Nanobody mutations against a Verrucomicrobiota YCII-related protein

The target, a YCII-related domain-containing protein from a Verrucomicrobiota bacterium (possibly just one domain of it): MYVLRLVPRLYSDSNWTKEDETVLERHFARFQEATKSGQLILAGRTKEPGDKTFGIAIFEAPDETAARAFMQADPAVAGGLMTAELHPFAVALERKNP

The starting nanobody: QVQLVETGGGLVQAGGSLRLSCATSGFNVRISYGGWYRQAPGKERELVASIFAGISIEYADSVKGRFTISRDNAKNTISLEMNSLKPDDTAVYYCNIISYSNLGKQNWGQGTQVTVSS

Structure prediction before any mutation:
Amino acid sequence: MYVLRLVPRLYSDSNWTKEDETVLERHFARFQEATKSGQLILAGRTKEPGDKTFGIAIFEAPDETAARAFMQADPAVAGGLMTAELHPFAVALERKNP
Amino acid sequence: QVQLVETGGGLVQAGGSLRLSCATSGFNVRISYGGWYRQAPGKERELVASIFAGISIEYADSVKGRFTISRDNAKNTISLEMNSLKPDDTAVYYCNIISYSNLGKQNWGQGTQVTVSS
């Protein structure tokens, strides 16, 4: 699992550049592809203002090195939109079907 | 400040079509969650359709195959094409926008009346 937070310059819509918009679209497209492949189990974001909101990505990786590489390759992280923190994570409960 | 203005409502016969449009200002639809909701008299407001990033599209089961949500990034608009309209679709339709910068605040339009006669 990794936790995502917007960098402070993006707490206002007016500070988003066209490049930032493109990076955000790549970030979402990458998550959508990872969900289709089964690598990404769940991704979401809290419904809060930019200084309080955070996102989560819960995913499978063979080891911590692979998990960190997956997080660091996130377009939003690499493109400077968001900071990320990696947390080892175990699924305790999961519903049978969505 | 953001502003949302719905247009395209009206009276239509069952089986007819309408196109709703949501003109937006003060934010960027490209990075926003956009949606259409409706509220009939005496009922709760319900989600009809939503769009994010141009590829994440959801519909209420009752409108699947009949309604199409879309956005135009150049015009900064979100639209709802409604086909095969039924009397049960009669409601006030609201545009809703949630900026990616502030997911804690929903922004609502004034609504547009859609009335489907039998």

The site included a helical face of the target with acidic E21 and E25 beside hydrophobic L24 and F28. Nearby lay the L10–W16 stretch, strand residues L6, R45 and M82, and the loop from K47 to T53. Numbering is sequential along each chain and follows no antibody scheme. All structures and binding effects here were model predictions, so experiments could give different answers.

Each mutant was made from the best design so far and compared with it. Mutations always refer to the nanobody.

1. F52G removed a CDR2 ring that had rested against target F28. The calculation strongly disfavored it, and no reliable complex emerged. Glycine probably left the target's aromatic ring uncovered while also making the loop more flexible.

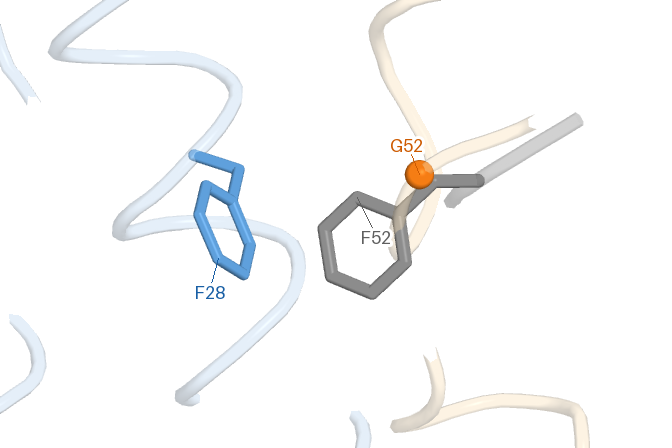
F52G near target F28, with the old side chain in gray, the new one in orange and target residues in blue. Each close-up shows one of several predicted models, with close polar atoms joined by dashes; the description keeps to bonds found in a majority of the models.

2. A53V enlarged the next CDR2 residue, which also touched target F28. The score was essentially unchanged, so alanine stayed. Valine met target E25 instead, apparently trading one small contact for another.

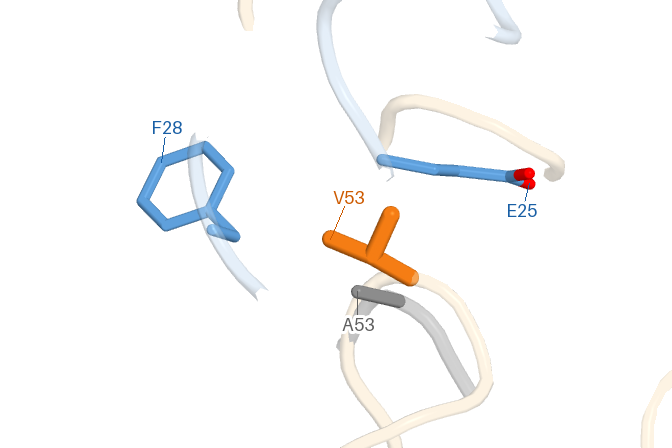
A53V beside target E25 and F28.

3. I31L and I55R came together. In CDR1, I31 had sat against target W16, E21 and L24, while I55 in CDR2 had touched target F28 and Q32. The pair was expected to reduce affinity sharply, and the mutant could not be placed with confidence. Leucine's different branching may have fitted poorly, or arginine may have been awkward beside F28, but the effects could not be separated.

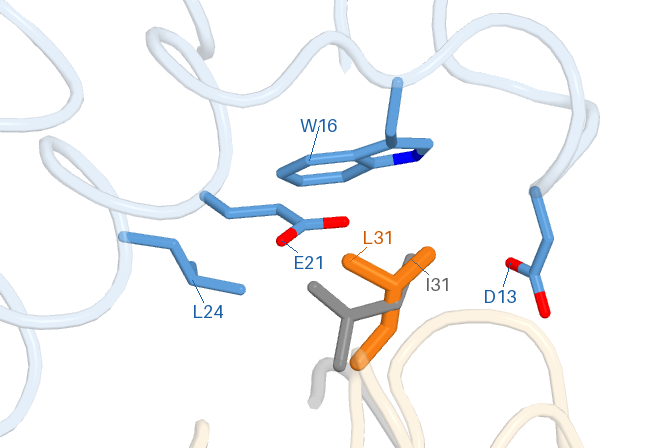
I31L among target D13, W16, E21 and L24.

4. L103P replaced a CDR3 leucine that lay against target R45 and K47 and shared a backbone hydrogen bond with target E48. This mutant was superior by the score and became the best design so far. Proline, which has no backbone NH, lost that bond but packed against target R45, K47, E48 and T53. Its ring may have held CDR3 in a shape that matched the target loop.

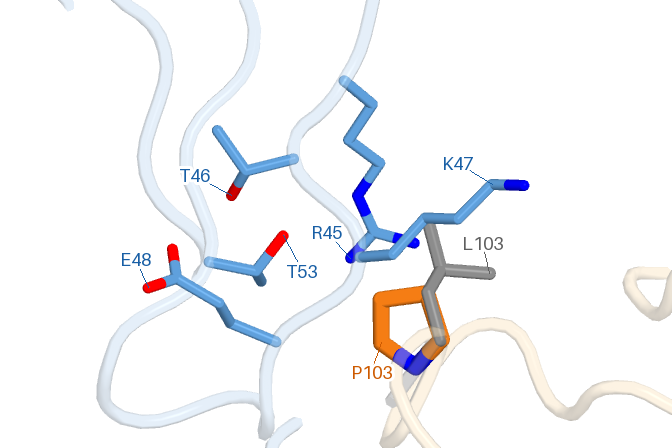
L103P beside target R45, K47, E48 and T53.

5. N28R was combined with A53V. In CDR1, N28 had hydrogen-bonded to target E21 and, through its backbone, to target D13, while A53 had touched target F28. The calculation favored the pair, and both were carried forward. R28 kept the D13 bond, formed a salt bridge with E21, and lay along target W16, bonding to its backbone. V53 touched target E25 and F28, and nanobody R30 gained a bond to the backbone of target K18. Since A53V alone had been neutral earlier, the likelier contributor was arginine, whose length and charge suited this acidic patch.

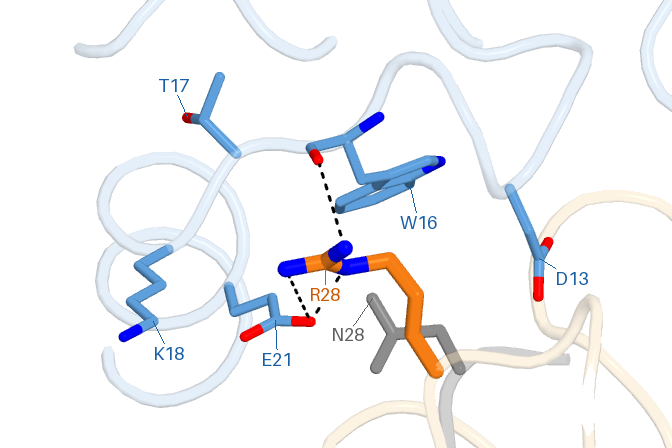
N28R near target D13, W16, K18 and E21.

6. R30K, S32R and Y100L were tried at once. R30 had formed salt bridges with target E21 and E25 and hydrogen bonds with target K18 and T22, whereas S32 only grazed target D13. Y100 in CDR3 had nestled among target L6, W16, L24, F28, R45 and M82. The mutant was far inferior by the score and gave no dependable pose. Lysine offers fewer hydrogen bonds than arginine, leucine is smaller than tyrosine, and position 32 gained considerable bulk, so any of the three could have been responsible.

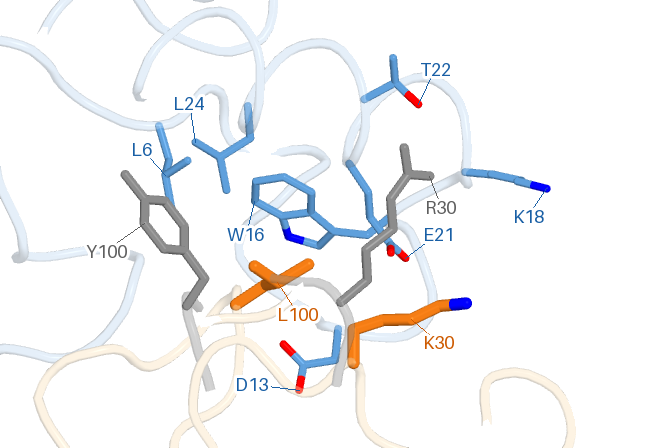
Y100L and R30K with target L6, W16, E21, T22 and L24.

7. N102M and G104N changed two CDR3 residues that only brushed the target's K47–P49 loop. Predicted affinity stayed about level, and neither was kept. M102 leaned on target P49 and N104 on target E48 and P49, but nanobody P103 lost touch with target R45. The gains and the loss may have cancelled.

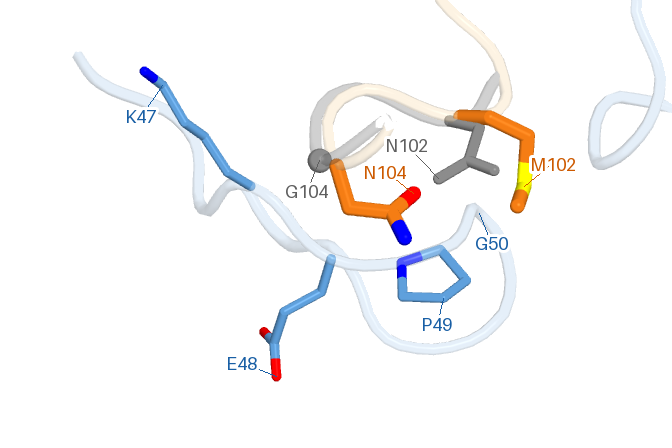
G104N and N102M along target K47, E48, P49 and G50.

8. V53I, I55K and S56D reworked CDR2. V53 had touched target E25 and F28, I55 had touched target F28 and Q32 with a backbone bond to the latter, and S56 had no stable partner. The trio was expected to enhance affinity and became the best design so far. I53 now reached target L24 as well, K55 made no lasting contact, and D56 only skimmed F28. Several contacts disappeared, including a salt bridge from framework R71 to target E25. Fuller hydrophobic packing at 53 was a plausible benefit, though no mutation was tested alone.

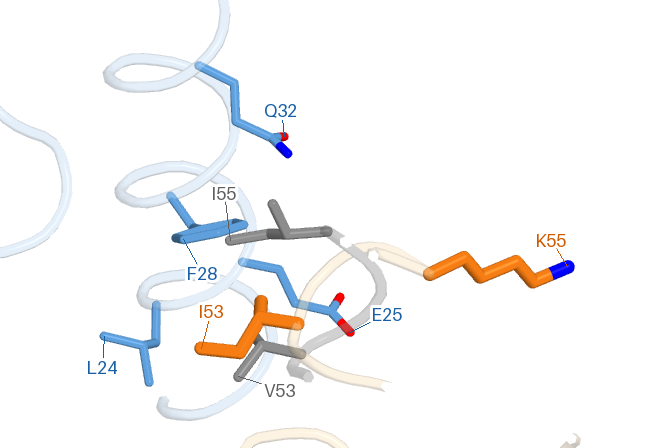
V53I and I55K near target L24, E25, F28 and Q32.

9. R30K, I53T and S101D altered a residue in each CDR. R30 had paired with the target's two helix glutamates, and I53 had covered target L24, E25 and F28. S101 had hydrogen-bonded to target D13 and W16 and the backbones of target L10 and G50. The combination was heavily disfavored by the calculation, with no trustworthy binding mode. Aspartate could have repelled target D13, threonine offered less hydrophobic surface, and lysine may have been a poor substitute for arginine.

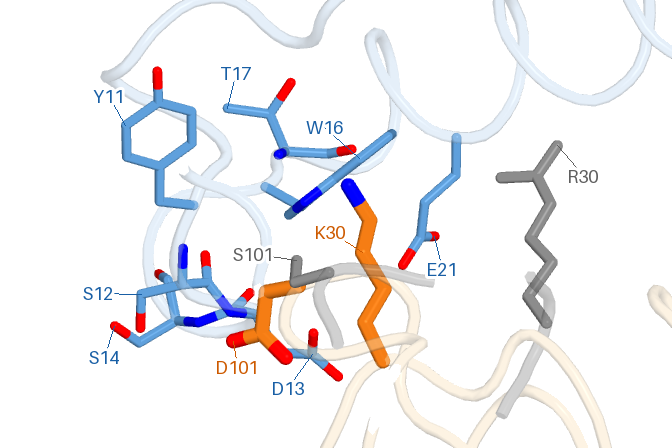
S101D and R30K, laid onto the earlier design's pose, with target S12, D13, W16 and E21.

10. R30G and K105E changed the arginine that bridged target E21 and E25, plus a CDR3 lysine with no steady partner. A large drop in affinity was expected. G30 scarcely reached E21, E105 found no partner either, and small gains elsewhere did not compensate. The lost salt bridges were the obvious suspect, although adding negative charge against an acidic site may have contributed.

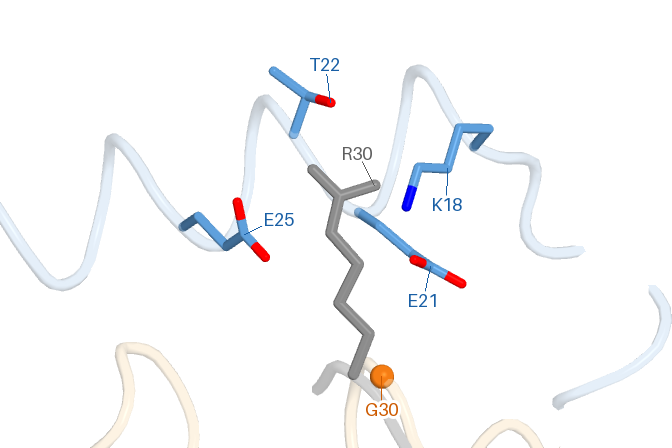
R30G facing target K18, E21, T22 and E25.

11. R30N and I53V shortened the arginine at the target's glutamates and the isoleucine on target L24, E25 and F28. The result was inferior by the score. N30 still hydrogen-bonded to E21 and E25, but the salt bridges and the bonds to target K18 and T22 were gone. V53 kept the same neighbors, while the backbone bond to target G50 passed from nanobody S101 to N102. Neutral hydrogen bonds probably could not replace the charge pairing, though the smaller valine may also have mattered.

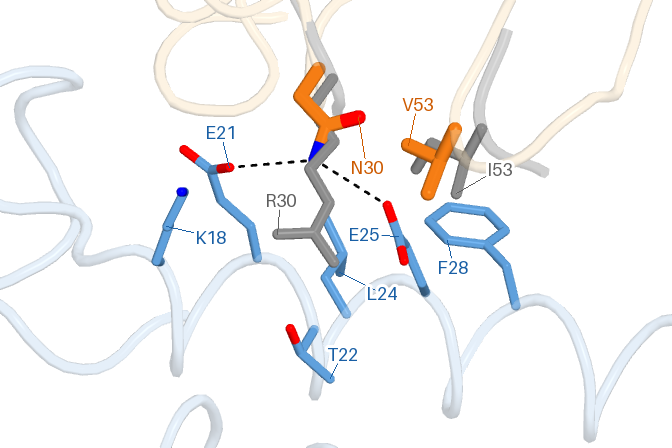
R30N and I53V along target E21, T22, L24, E25 and F28.

12. P103I replaced the proline, which by then touched target K47, E48 and T53. The calculation disfavored this by a wide margin. Isoleucine contacted only target R45 and K47, and nanobody S101 lost its backbone bond to target G50. Together with the leucine comparison, this suggested that proline's loop geometry mattered more than hydrophobic bulk.

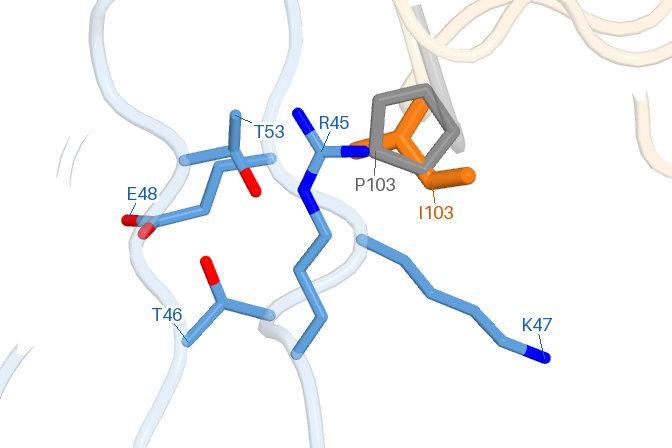
P103I beside target R45, K47, E48 and T53.

13. V29I, R30G and Q106E were combined. Of the old residues, only R30 had engaged the target steadily, at K18, E21, T22 and E25. The mutant was expected to reduce affinity. G30 again barely met E21, while I29 and E106 made no stable contacts. Losing arginine was again the likely cost. Nanobody D56 gained a bond to target Q32, but the contacts did not clearly explain why the decline was milder than in mutant 10.

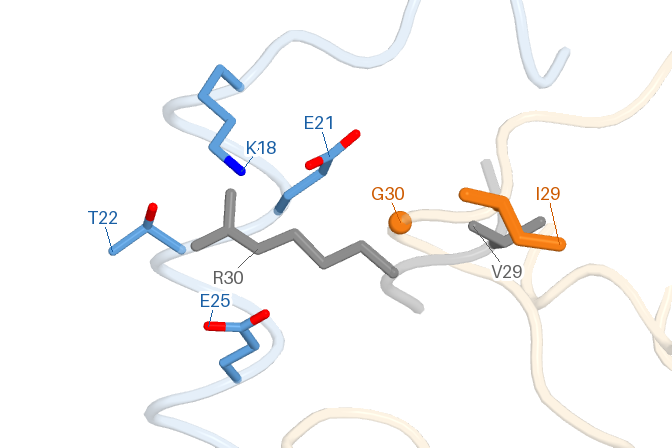
R30G and V29I with target K18, E21, T22 and E25.

14. Y100A trimmed the tyrosine lodged among target L6, W16, L24, R45 and M82. By the score, it was far inferior. Alanine kept the backbone hydrogen bond to R45 but packed only against W16. The main chain thus seemed to stay in place, and the likely cost was leaving a largely hydrophobic pocket unfilled.

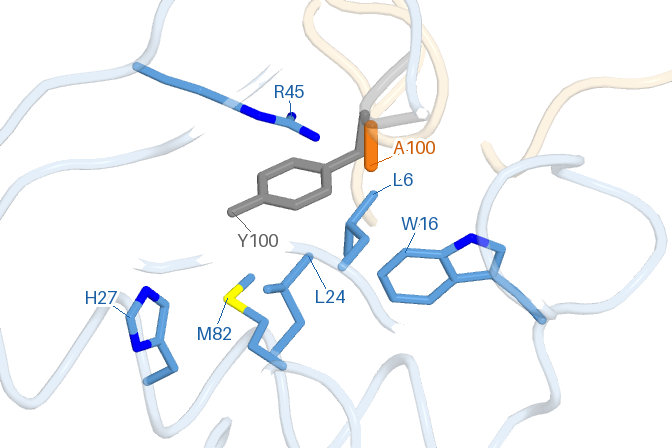
Y100A among target L6, W16, L24, R45 and M82.

15. G104F added a ring where glycine had lightly touched target K47 and E48. The calculation disfavored it. F104 packed against target K47, E48 and P49, while nanobody R28 lost its backbone bond to target D13. Since asparagine had been tolerated here in mutant 7, a bulky hydrophobic group may simply have suited this charged loop poorly.

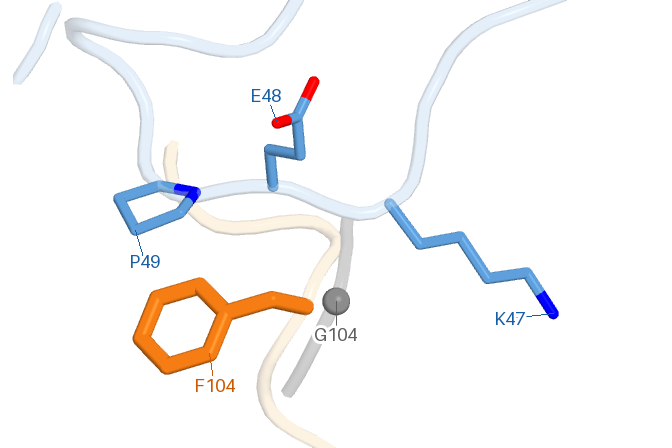
G104F against target K47, E48 and P49.

16. S101K and G104H enlarged the serine bonded to target L10, D13, W16 and G50, and the glycine beside target K47 and E48. Affinity was expected to fall steeply, and no convincing complex was obtained. Lysine could in principle have paired with D13 but was probably too long for the serine's niche. Histidine at 104 may have added to the trouble.

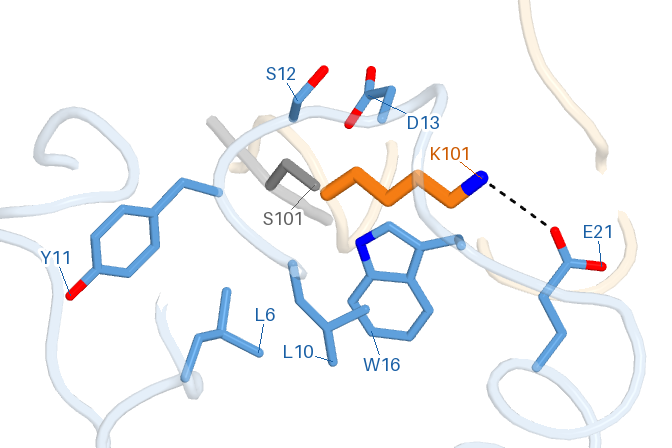
S101K among target L10, Y11, S12, D13 and W16.

The overall best was mutant 8, which carried N28R, A53I, I55K, S56D and L103P relative to the start. It was far superior to the starting nanobody by the score, and its interface was predicted with confidence.

Its sequence: QVQLVETGGGLVQAGGSLRLSCATSGFRVRISYGGWYRQAPGKERELVASIFIGKDIEYADSVKGRFTISRDNAKNTISLEMNSLKPDDTAVYYCNIISYSNPGKQNWGQGTQVTVSS

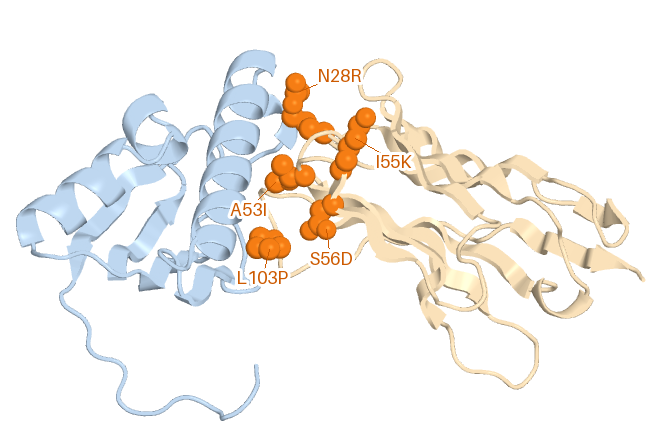
The final complex, with the target in pale blue, the nanobody in pale orange and side chains that differ from the start as orange spheres.

For this target, the predictions favored positive charge in CDR1, with nanobody R28 at target E21 and W16 and R30 spanning target E21 and E25. They favored hydrophobic cover for target W16, L24 and F28, supplied by nanobody I31, F52 and I53. In CDR3, they favored a large aromatic at 100 to fill the pocket by target L6 and M82, a small hydrogen-bonding serine at 101, and proline at 103 against the target's K47–T53 loop.

The clearest things to avoid were stripping the ring from 52 or 100, putting an aliphatic chain in place of P103, and adding a bulky aromatic at 104. Replacing R30 or I31, or putting a charge at 101, also fared poorly, though only in combined mutants. Extra contacts around 102 and 104 brought no predicted gain in affinity.